A phenylalanine stands out from the helical face of this target, a mobilization protein from Bacillota, amid a long strip of mostly nonpolar side chains. The starting design, a 70-residue minibinder, lays two helices along that strip. Every structure and outcome here comes from computational prediction, and none has been measured in an experiment.

Target sequence: MRNRTIGINVRVSENEKKKLQKNAKKSNLNLSSYLRKSGLQKEIYSIPDEELRKIYNGIIELKNEFSYMSDEEIKEKITKMQSDFLDIYNYKNGDDVDGNNKNMGN

Starting binder: SNPYAGYSRGEKERVIAAARAEVEKNMDALLRVLASDPTSPRGKAEKMAQMLDYFSRLEANLGDILLARQ

The two are predicted to dock like this:
């Protein structure tokens, strides 16, 4: 009895297809098996979760080190973390303050 | 341990939303404290104590978000 009965449709460019086929061949897998192994074994962290943890760790680092730092150094780090924190939530919502999604293109 | 492990999805979302608002507020407050320029030794010590307090609040707020998202 087959246990793989569900199809998934993924549109790709011709160049993407060539690269996927090349990588599958290098791994001695057919394309379907390569895609399953790559996708099931690879954990893709969402950018917001990873970036949130960096901010958390940055705050802990500042808590421990700020007494050895100049006010300007502290300000630079807090300001960057503040910007990164806002970007996490704007990224999830798909827009930034400009409203034209220009930053999403990068 | 995770204090939010028994929370429903909706309860976790409320925790995250409240903590997000606290992060935004506390980062702004921290920048305001940092911008102060006290001249007395007591004023300088109070500034350092306030900054430590806001760092501790931010650590707790961000920790709550990370725990509620698990």
């Amino acid at each position: 009895m087959r246990n793989r009965t569900i199809g998934i449709n993924v549109r790709v460019s011709e160049n993407e297809k060539k690269k996927l086929q090349k990588n599958a061949k290098k791994s001695n897998l057919n394309l379907s098996s390569y895609l399953r192994k790559s996708g099931l074994q690879k954990e893709i962290y969402s950018i917001p979760d990873e970036e949130l943890r960096k901010i958390y760790n940055g705050i802990i680092e500042l808590k421990n080190e700020f007494s050895y730092m100049s006010d300007e150094e502290i300000k630079e780090k807090i300001t960057k973390m503040q910007s990164d924190f806002l970007d996490i939530y704007n990224y999830k919502n798909g827009d930034d303050v400009d409203g034209n999604n220009k930053n999403m293109g990068n | 341990s995770n204090p939010y492990a028994g929370y429903s999805r909706g309860e976790k979302e409320r925790v995250i939303a409240a903590a997000r608002a606290e992060v935004e507020k506390n980062m702004d407050a921290l920048l305001r404290v940092l911008a102060s320029d006290p001249t007395s030794p007591r004023g300088k010590a109070e500034k350092m104590a306030q900054m430590l307090d806001y760092f501790s609040r931010l650590e707790a707020n961000l920790g709550d978000i990370l725990l509620a998202r698990q």

That phenylalanine is target F85, and both binder helices reach it: the first through R20, V23 and E24, the second through L62 and I65. Each trial mutates the parent, meaning the best design so far, and is judged against it.

## Trial 1: L62A and G63H

In the binder's second helix, L62 nestles among target I55, Y56, I59 and F85, while G63 only grazes Y56. With L62A and G63H, predicted binding is sharply reduced. The binder sits differently, with A62 against target K75 and H63 just reaching it. Shortening the leucine probably removes a hydrophobic anchor, though the histidine may contribute.

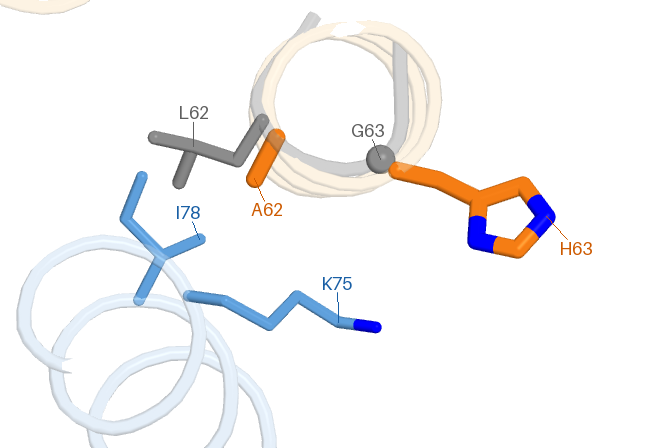
L62A and G63H are shown with old side chains in gray, new ones in orange, and target K75 and I78 in blue. Dashes in these pictures mark polar contacts in a single prediction; the text follows the consensus of the predictions, so the two can differ.

## Trial 2: L30K

L30K replaces a first-helix leucine that rests on target I78. Computed binding goes down steeply, and the binder can no longer be placed reliably. A charged lysine likely pays too much to shed its water beside isoleucine.

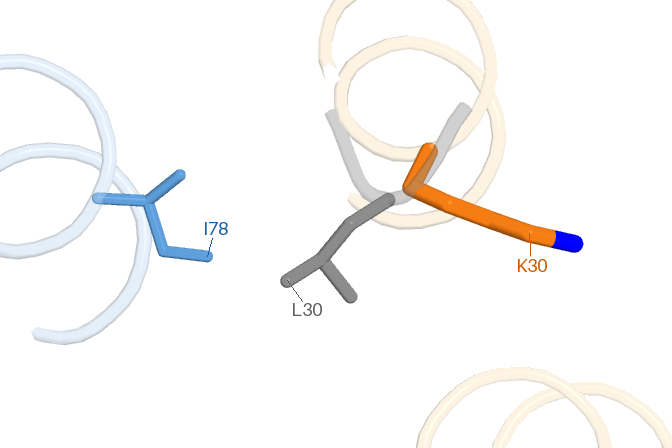
L30K is drawn in the parent's pose beside target I78.

## Trial 3: L52F

Binder L52, in the second helix, lies against target K63 and F66, and L52F makes it aromatic. Predicted binding is improved, so this design becomes the parent. F52 keeps the same partners, and its broader ring may cover target F66 and the hydrocarbon stem of K63 more fully.

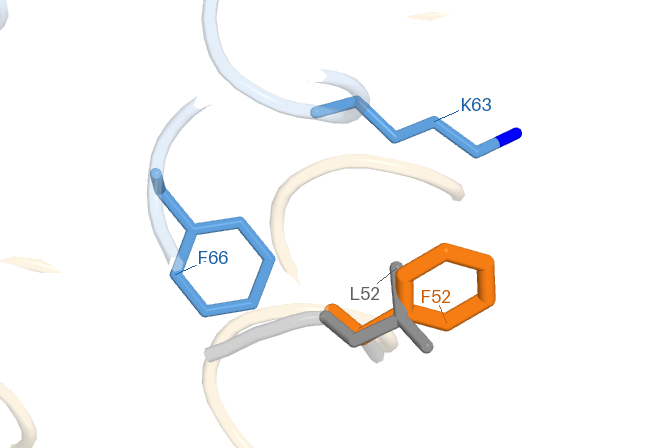
L52F appears with target K63 and F66.

## Trial 4: L31Y and L66K

L31Y alters a first-helix contact with target I78, and L66K a second-helix contact with target L52, R53 and Y56. The predicted loss is large, and no dependable pose emerges. Tyrosine may crowd I78, or lysine may be repelled by R53; the trial cannot separate these possibilities.

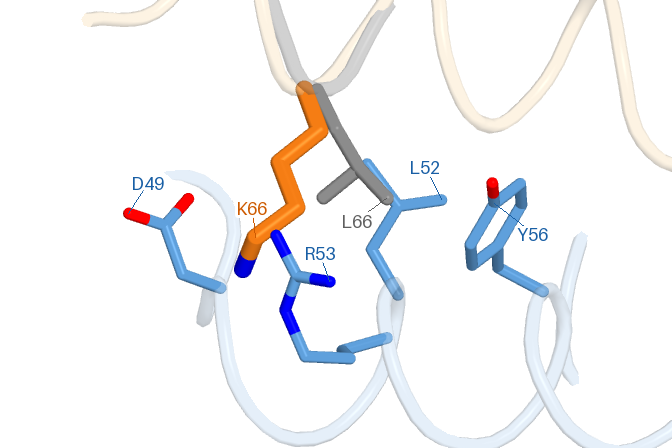
L66K is overlaid on the parent's pose with target D49, L52, R53 and Y56.

## Trial 5: L62P

L62P puts proline where the binder's leucine meets target I55, Y56, I59 and F85. The modelled interaction gets much weaker, leaving the binder's placement uncertain. Proline lacks the backbone NH needed for helical hydrogen bonding, so it probably distorts the helix as well as giving up leucine's reach.

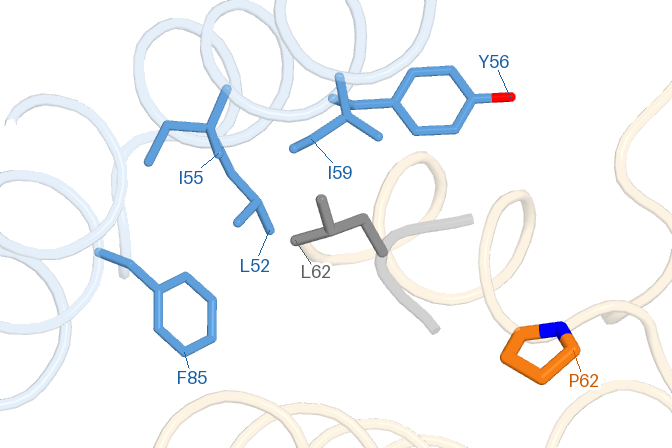
L62P is set in the parent's pose among target L52, I55, Y56, I59 and F85.

## Trial 6: F55K

F55K removes a second-helix ring surrounded by target I59, L62, K63, F66 and I78. Predicted binding is about unchanged, and the parent stays. The binder adopts another pose, however, with K55 against target M81, Q82 and F85. The result therefore does not show that lysine suits the original pocket.

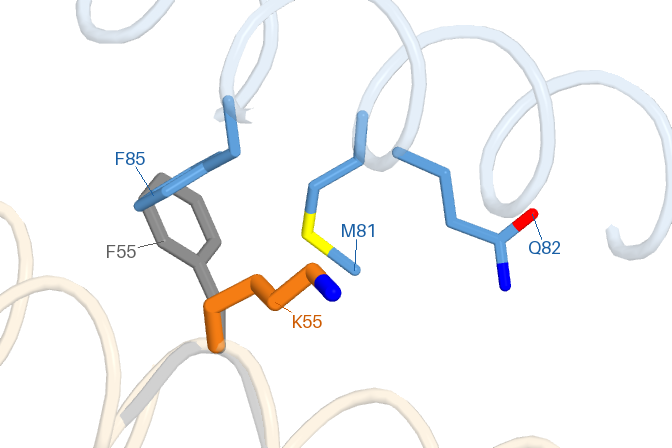
F55K is shown with target M81, Q82 and F85.

## Trial 7: R20N and E59L

Binder R20 lies across target F85 and Y89, while binder E59 touches target I60 and forms a salt bridge with K63. Together, R20N and E59L have a strongly negative predicted effect. In the rearranged complex, N20 meets target F66 and L59 meets target I78 and Q82. Losing both the charge pair and arginine's long contact surface may release the original alignment.

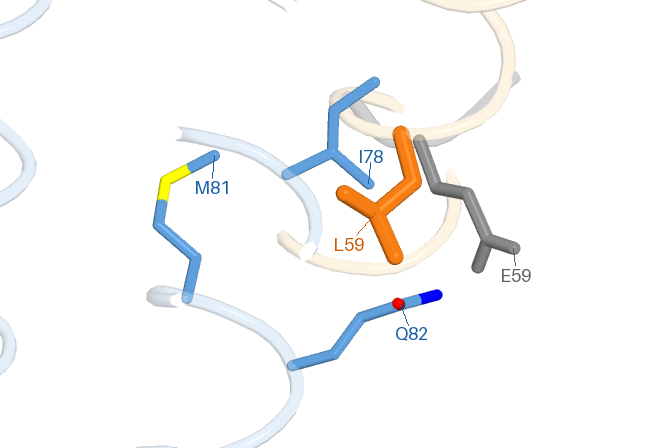
E59L appears with target I78, M81 and Q82.

## Trial 8: M51D and R69L

M51D changes a second-helix methionine touching target F66 and I74. R69L replaces an arginine that pairs with target D49 and hydrogen-bonds to the backbone of I47. Computed binding falls far below the parent's, with no trustworthy pose. Either mismatch could be responsible: a charge facing nonpolar residues, or a hydrocarbon facing polar partners.

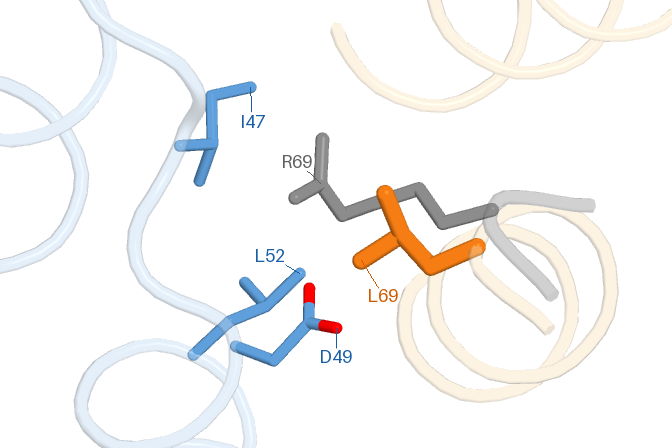
R69L is drawn in the parent's pose with target I47, D49 and L52.

## Trial 9: R20Y and L66E

R20Y swaps the arginine on target F85 and Y89 for a ring, and L66E puts an acid where leucine touches target L52, R53 and Y56. The result is a large predicted loss and an unresolved placement. Glutamate may suit this partly nonpolar patch poorly despite R53, but the tyrosine's share is unknown.

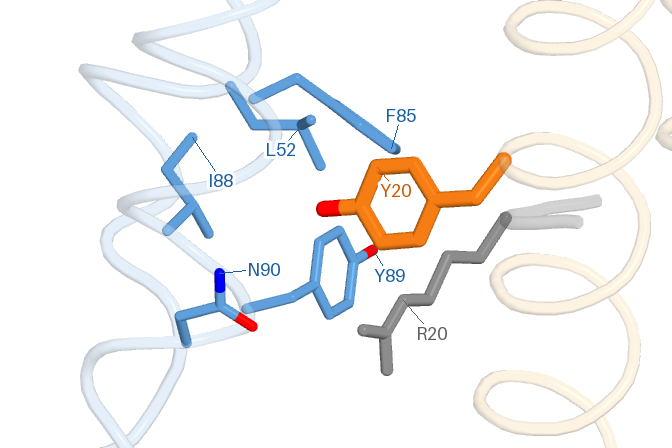
R20Y is overlaid on the parent's pose near target F85, I88 and Y89.

## Trial 10: M27D

Binder M27 reaches from the first helix to target M81 and Q82, and M27D makes it short and acidic. Predicted binding is greatly reduced. The binder takes a different pose in which D27 forms a salt bridge with target K63. The original site probably disfavors a buried charge, and the new ion pair does not appear to compensate.

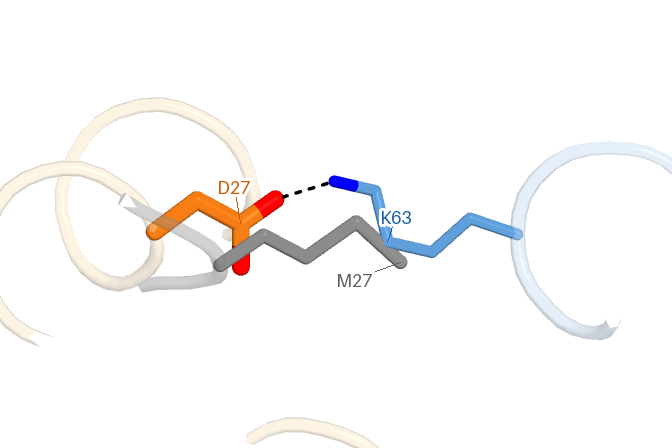
M27D is shown beside target K63.

## Trial 11: L34R and L62Y

L34R replaces a first-helix leucine against target D71, I74 and K75, while L62Y enlarges the one among target I55, Y56, I59 and F85. The modelled interaction weakens greatly, and no clear arrangement is found. Arginine may fit badly beside I74 and K75, or tyrosine may be too bulky and polar for its pocket.

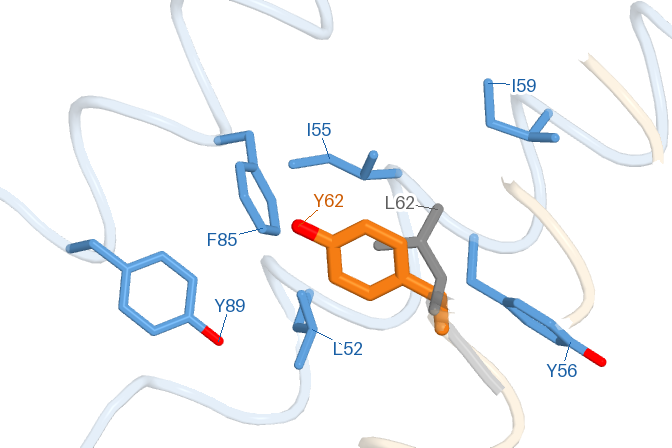
L62Y is set in the parent's pose with target I55, Y56, I59 and F85.

## Trial 12: L66M

L66M exchanges the leucine on target L52, R53 and Y56 for a similarly sized nonpolar residue. Computed binding goes down sharply. The pose shifts, M66 finds no lasting partner, and binder M51 and F55 lose target I74 and I78, respectively. Alongside the lysine and glutamate trials, this suggests that leucine's branched shape matters beyond its hydrophobicity.

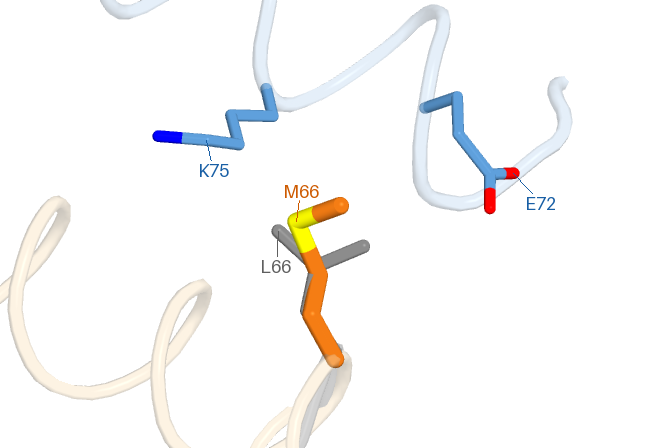
L66M appears with target E72 and K75.

## Trial 13: G63S

G63S adds a small polar side chain where the binder's glycine brushes target Y56. The predicted effect is negative. The binder settles elsewhere, and S63 makes no consistent contact with the target. The contacts do not explain why so small a mutation moves it.

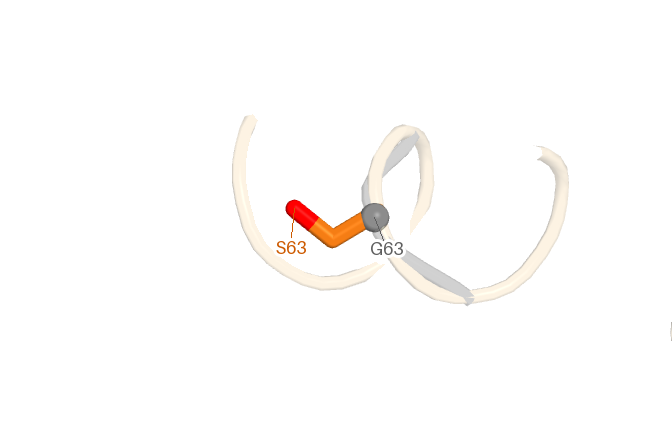
G63S is shown with no target residue near enough to draw.

## Trial 14: L62W and I65K

L62W places tryptophan at the contact with target I55, Y56, I59 and F85, and I65K charges a neighboring position that touches target L52 and F85. Predicted binding drops heavily, and the pose becomes uncertain. Crowding by tryptophan and burial of lysine are both plausible causes.

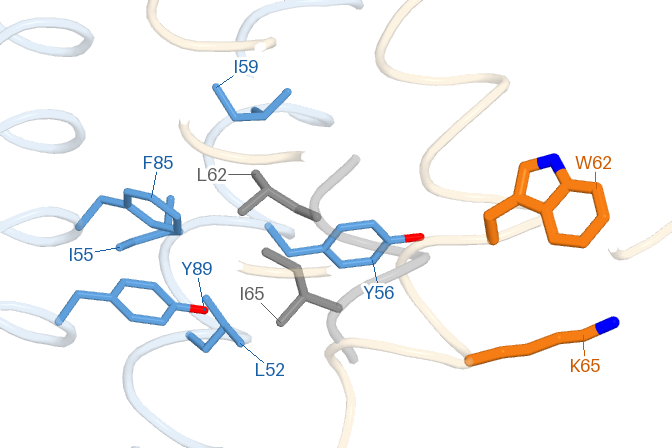
L62W and I65K are drawn in the parent's pose among target L52, I55, Y56, I59, F85 and Y89.

## Trial 15: M27F and G63K

M27F puts a ring in place of the methionine on target M81 and Q82, while G63K lengthens the residue skimming target Y56. The pair brings a predicted gain and joins L52F in the new parent. F27 keeps methionine's partners and adds target I59, I78 and F85, and binder K63 lies against Y56. The ring likely fills a hydrophobic hollow, and lysine's long stem may cover the tyrosine, but neither mutation is tested alone.

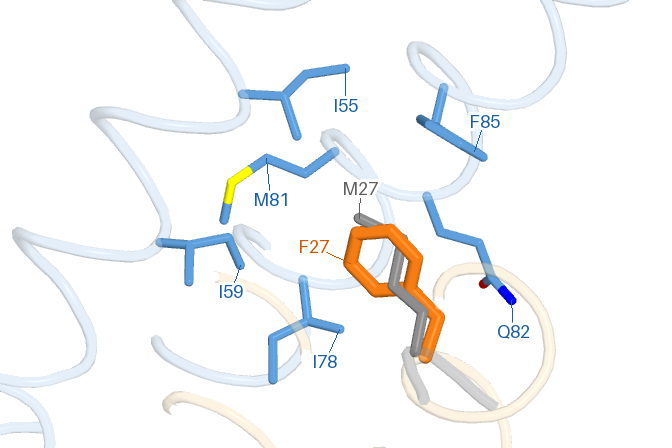
M27F is shown among target I55, I59, I78, M81, Q82 and F85.

## Trial 16: F55V and L58V

F55V shrinks the side chain touching target I59, L62, K63, F66 and I78, and L58V trims a second-helix neighbor on I59. The modelled interaction gets weaker. V55 retains only target K63 and F66, while V58 keeps I59, which binder E59 now also touches. Binder F27 loses target F85, and binder S56 loses its hydrogen bond to target K63. The valines probably leave space unfilled, and they also favor helices less.

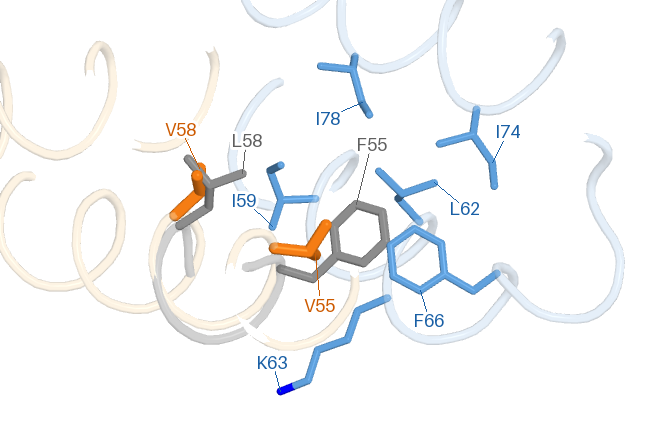
F55V and L58V appear with target I59, L62, K63, F66, I74 and I78.

## Trial 17: R20Q

R20Q removes the charge from the binder residue lying on target F85 and Y89. Computed binding holds roughly steady, and the parent is kept. Q20 touches both rings, although binder E24 and F27 lose contact with F85. A fairly long side chain may matter more here than a positive charge.

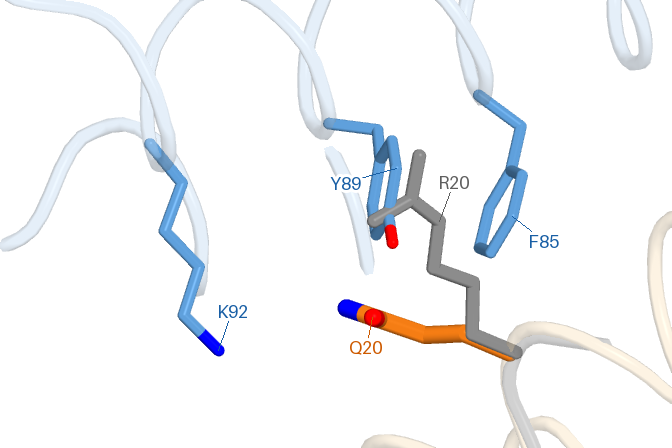
R20Q is shown with target F85, Y89 and K92.

## Trial 18: Q70R

Q70R changes the binder's terminal loop residue, which only just reaches target R53. Predicted binding is essentially unchanged, so the mutation is not carried forward. R70 sits near the like-charged R53, but a flexible, water-exposed chain end probably softens the repulsion.

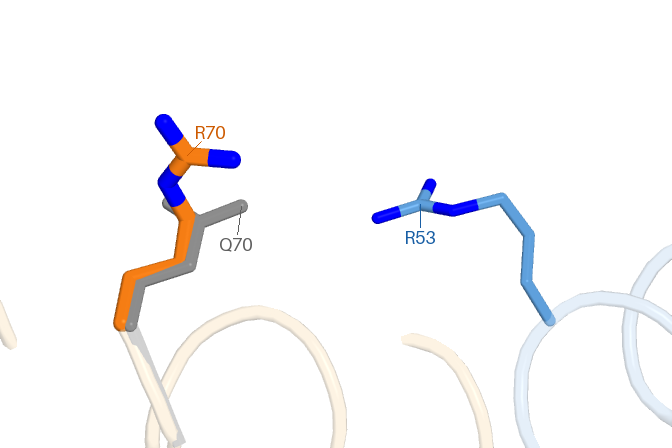
Q70R appears beside target R53.

## What the target asks of a binder

The best design comes from trial 15 and carries M27F, L52F and G63K. Its predicted binding is far stronger than the starting design's, and its interface is modelled with confidence.

Final binder: SNPYAGYSRGEKERVIAAARAEVEKNFDALLRVLASDPTSPRGKAEKMAQMFDYFSRLEANLKDILLARQ

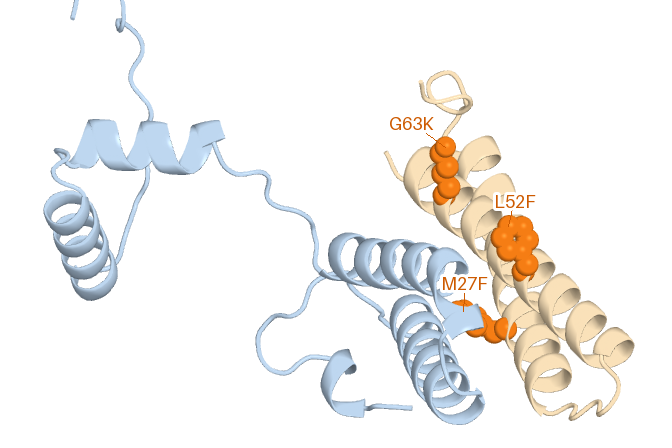
The whole complex shows the target in pale blue and the binder in pale orange, with binder F27, F52 and K63 as orange spheres.

The predictions favor a closely fitted nonpolar face spanning both binder helices. Aromatic rings suit position 52, against target F66, and position 55, between target I59, F66 and I78. A ring at 27, reaching toward target F85, is favored together with lysine at 63 on target Y56. Leucine is preferred at binder positions 30, 62 and 66, and nonpolar residues at 31, 34, 51, 58 and 65 complete the face, though these are only varied in pairs of mutations.

Around that face, the best model keeps salt bridges from binder K47, E59 and R69 to target D71, K63 and D49, respectively. Binder positions 20 and 70 accept either arginine or glutamine. The predictions argue against charge at 27 or 30, proline at 62, serine at 63 and shrinking 55 and 58 together. Every variant that replaces binder L62 or L66 shows a large predicted loss, even with a substitute as mild as methionine at 66.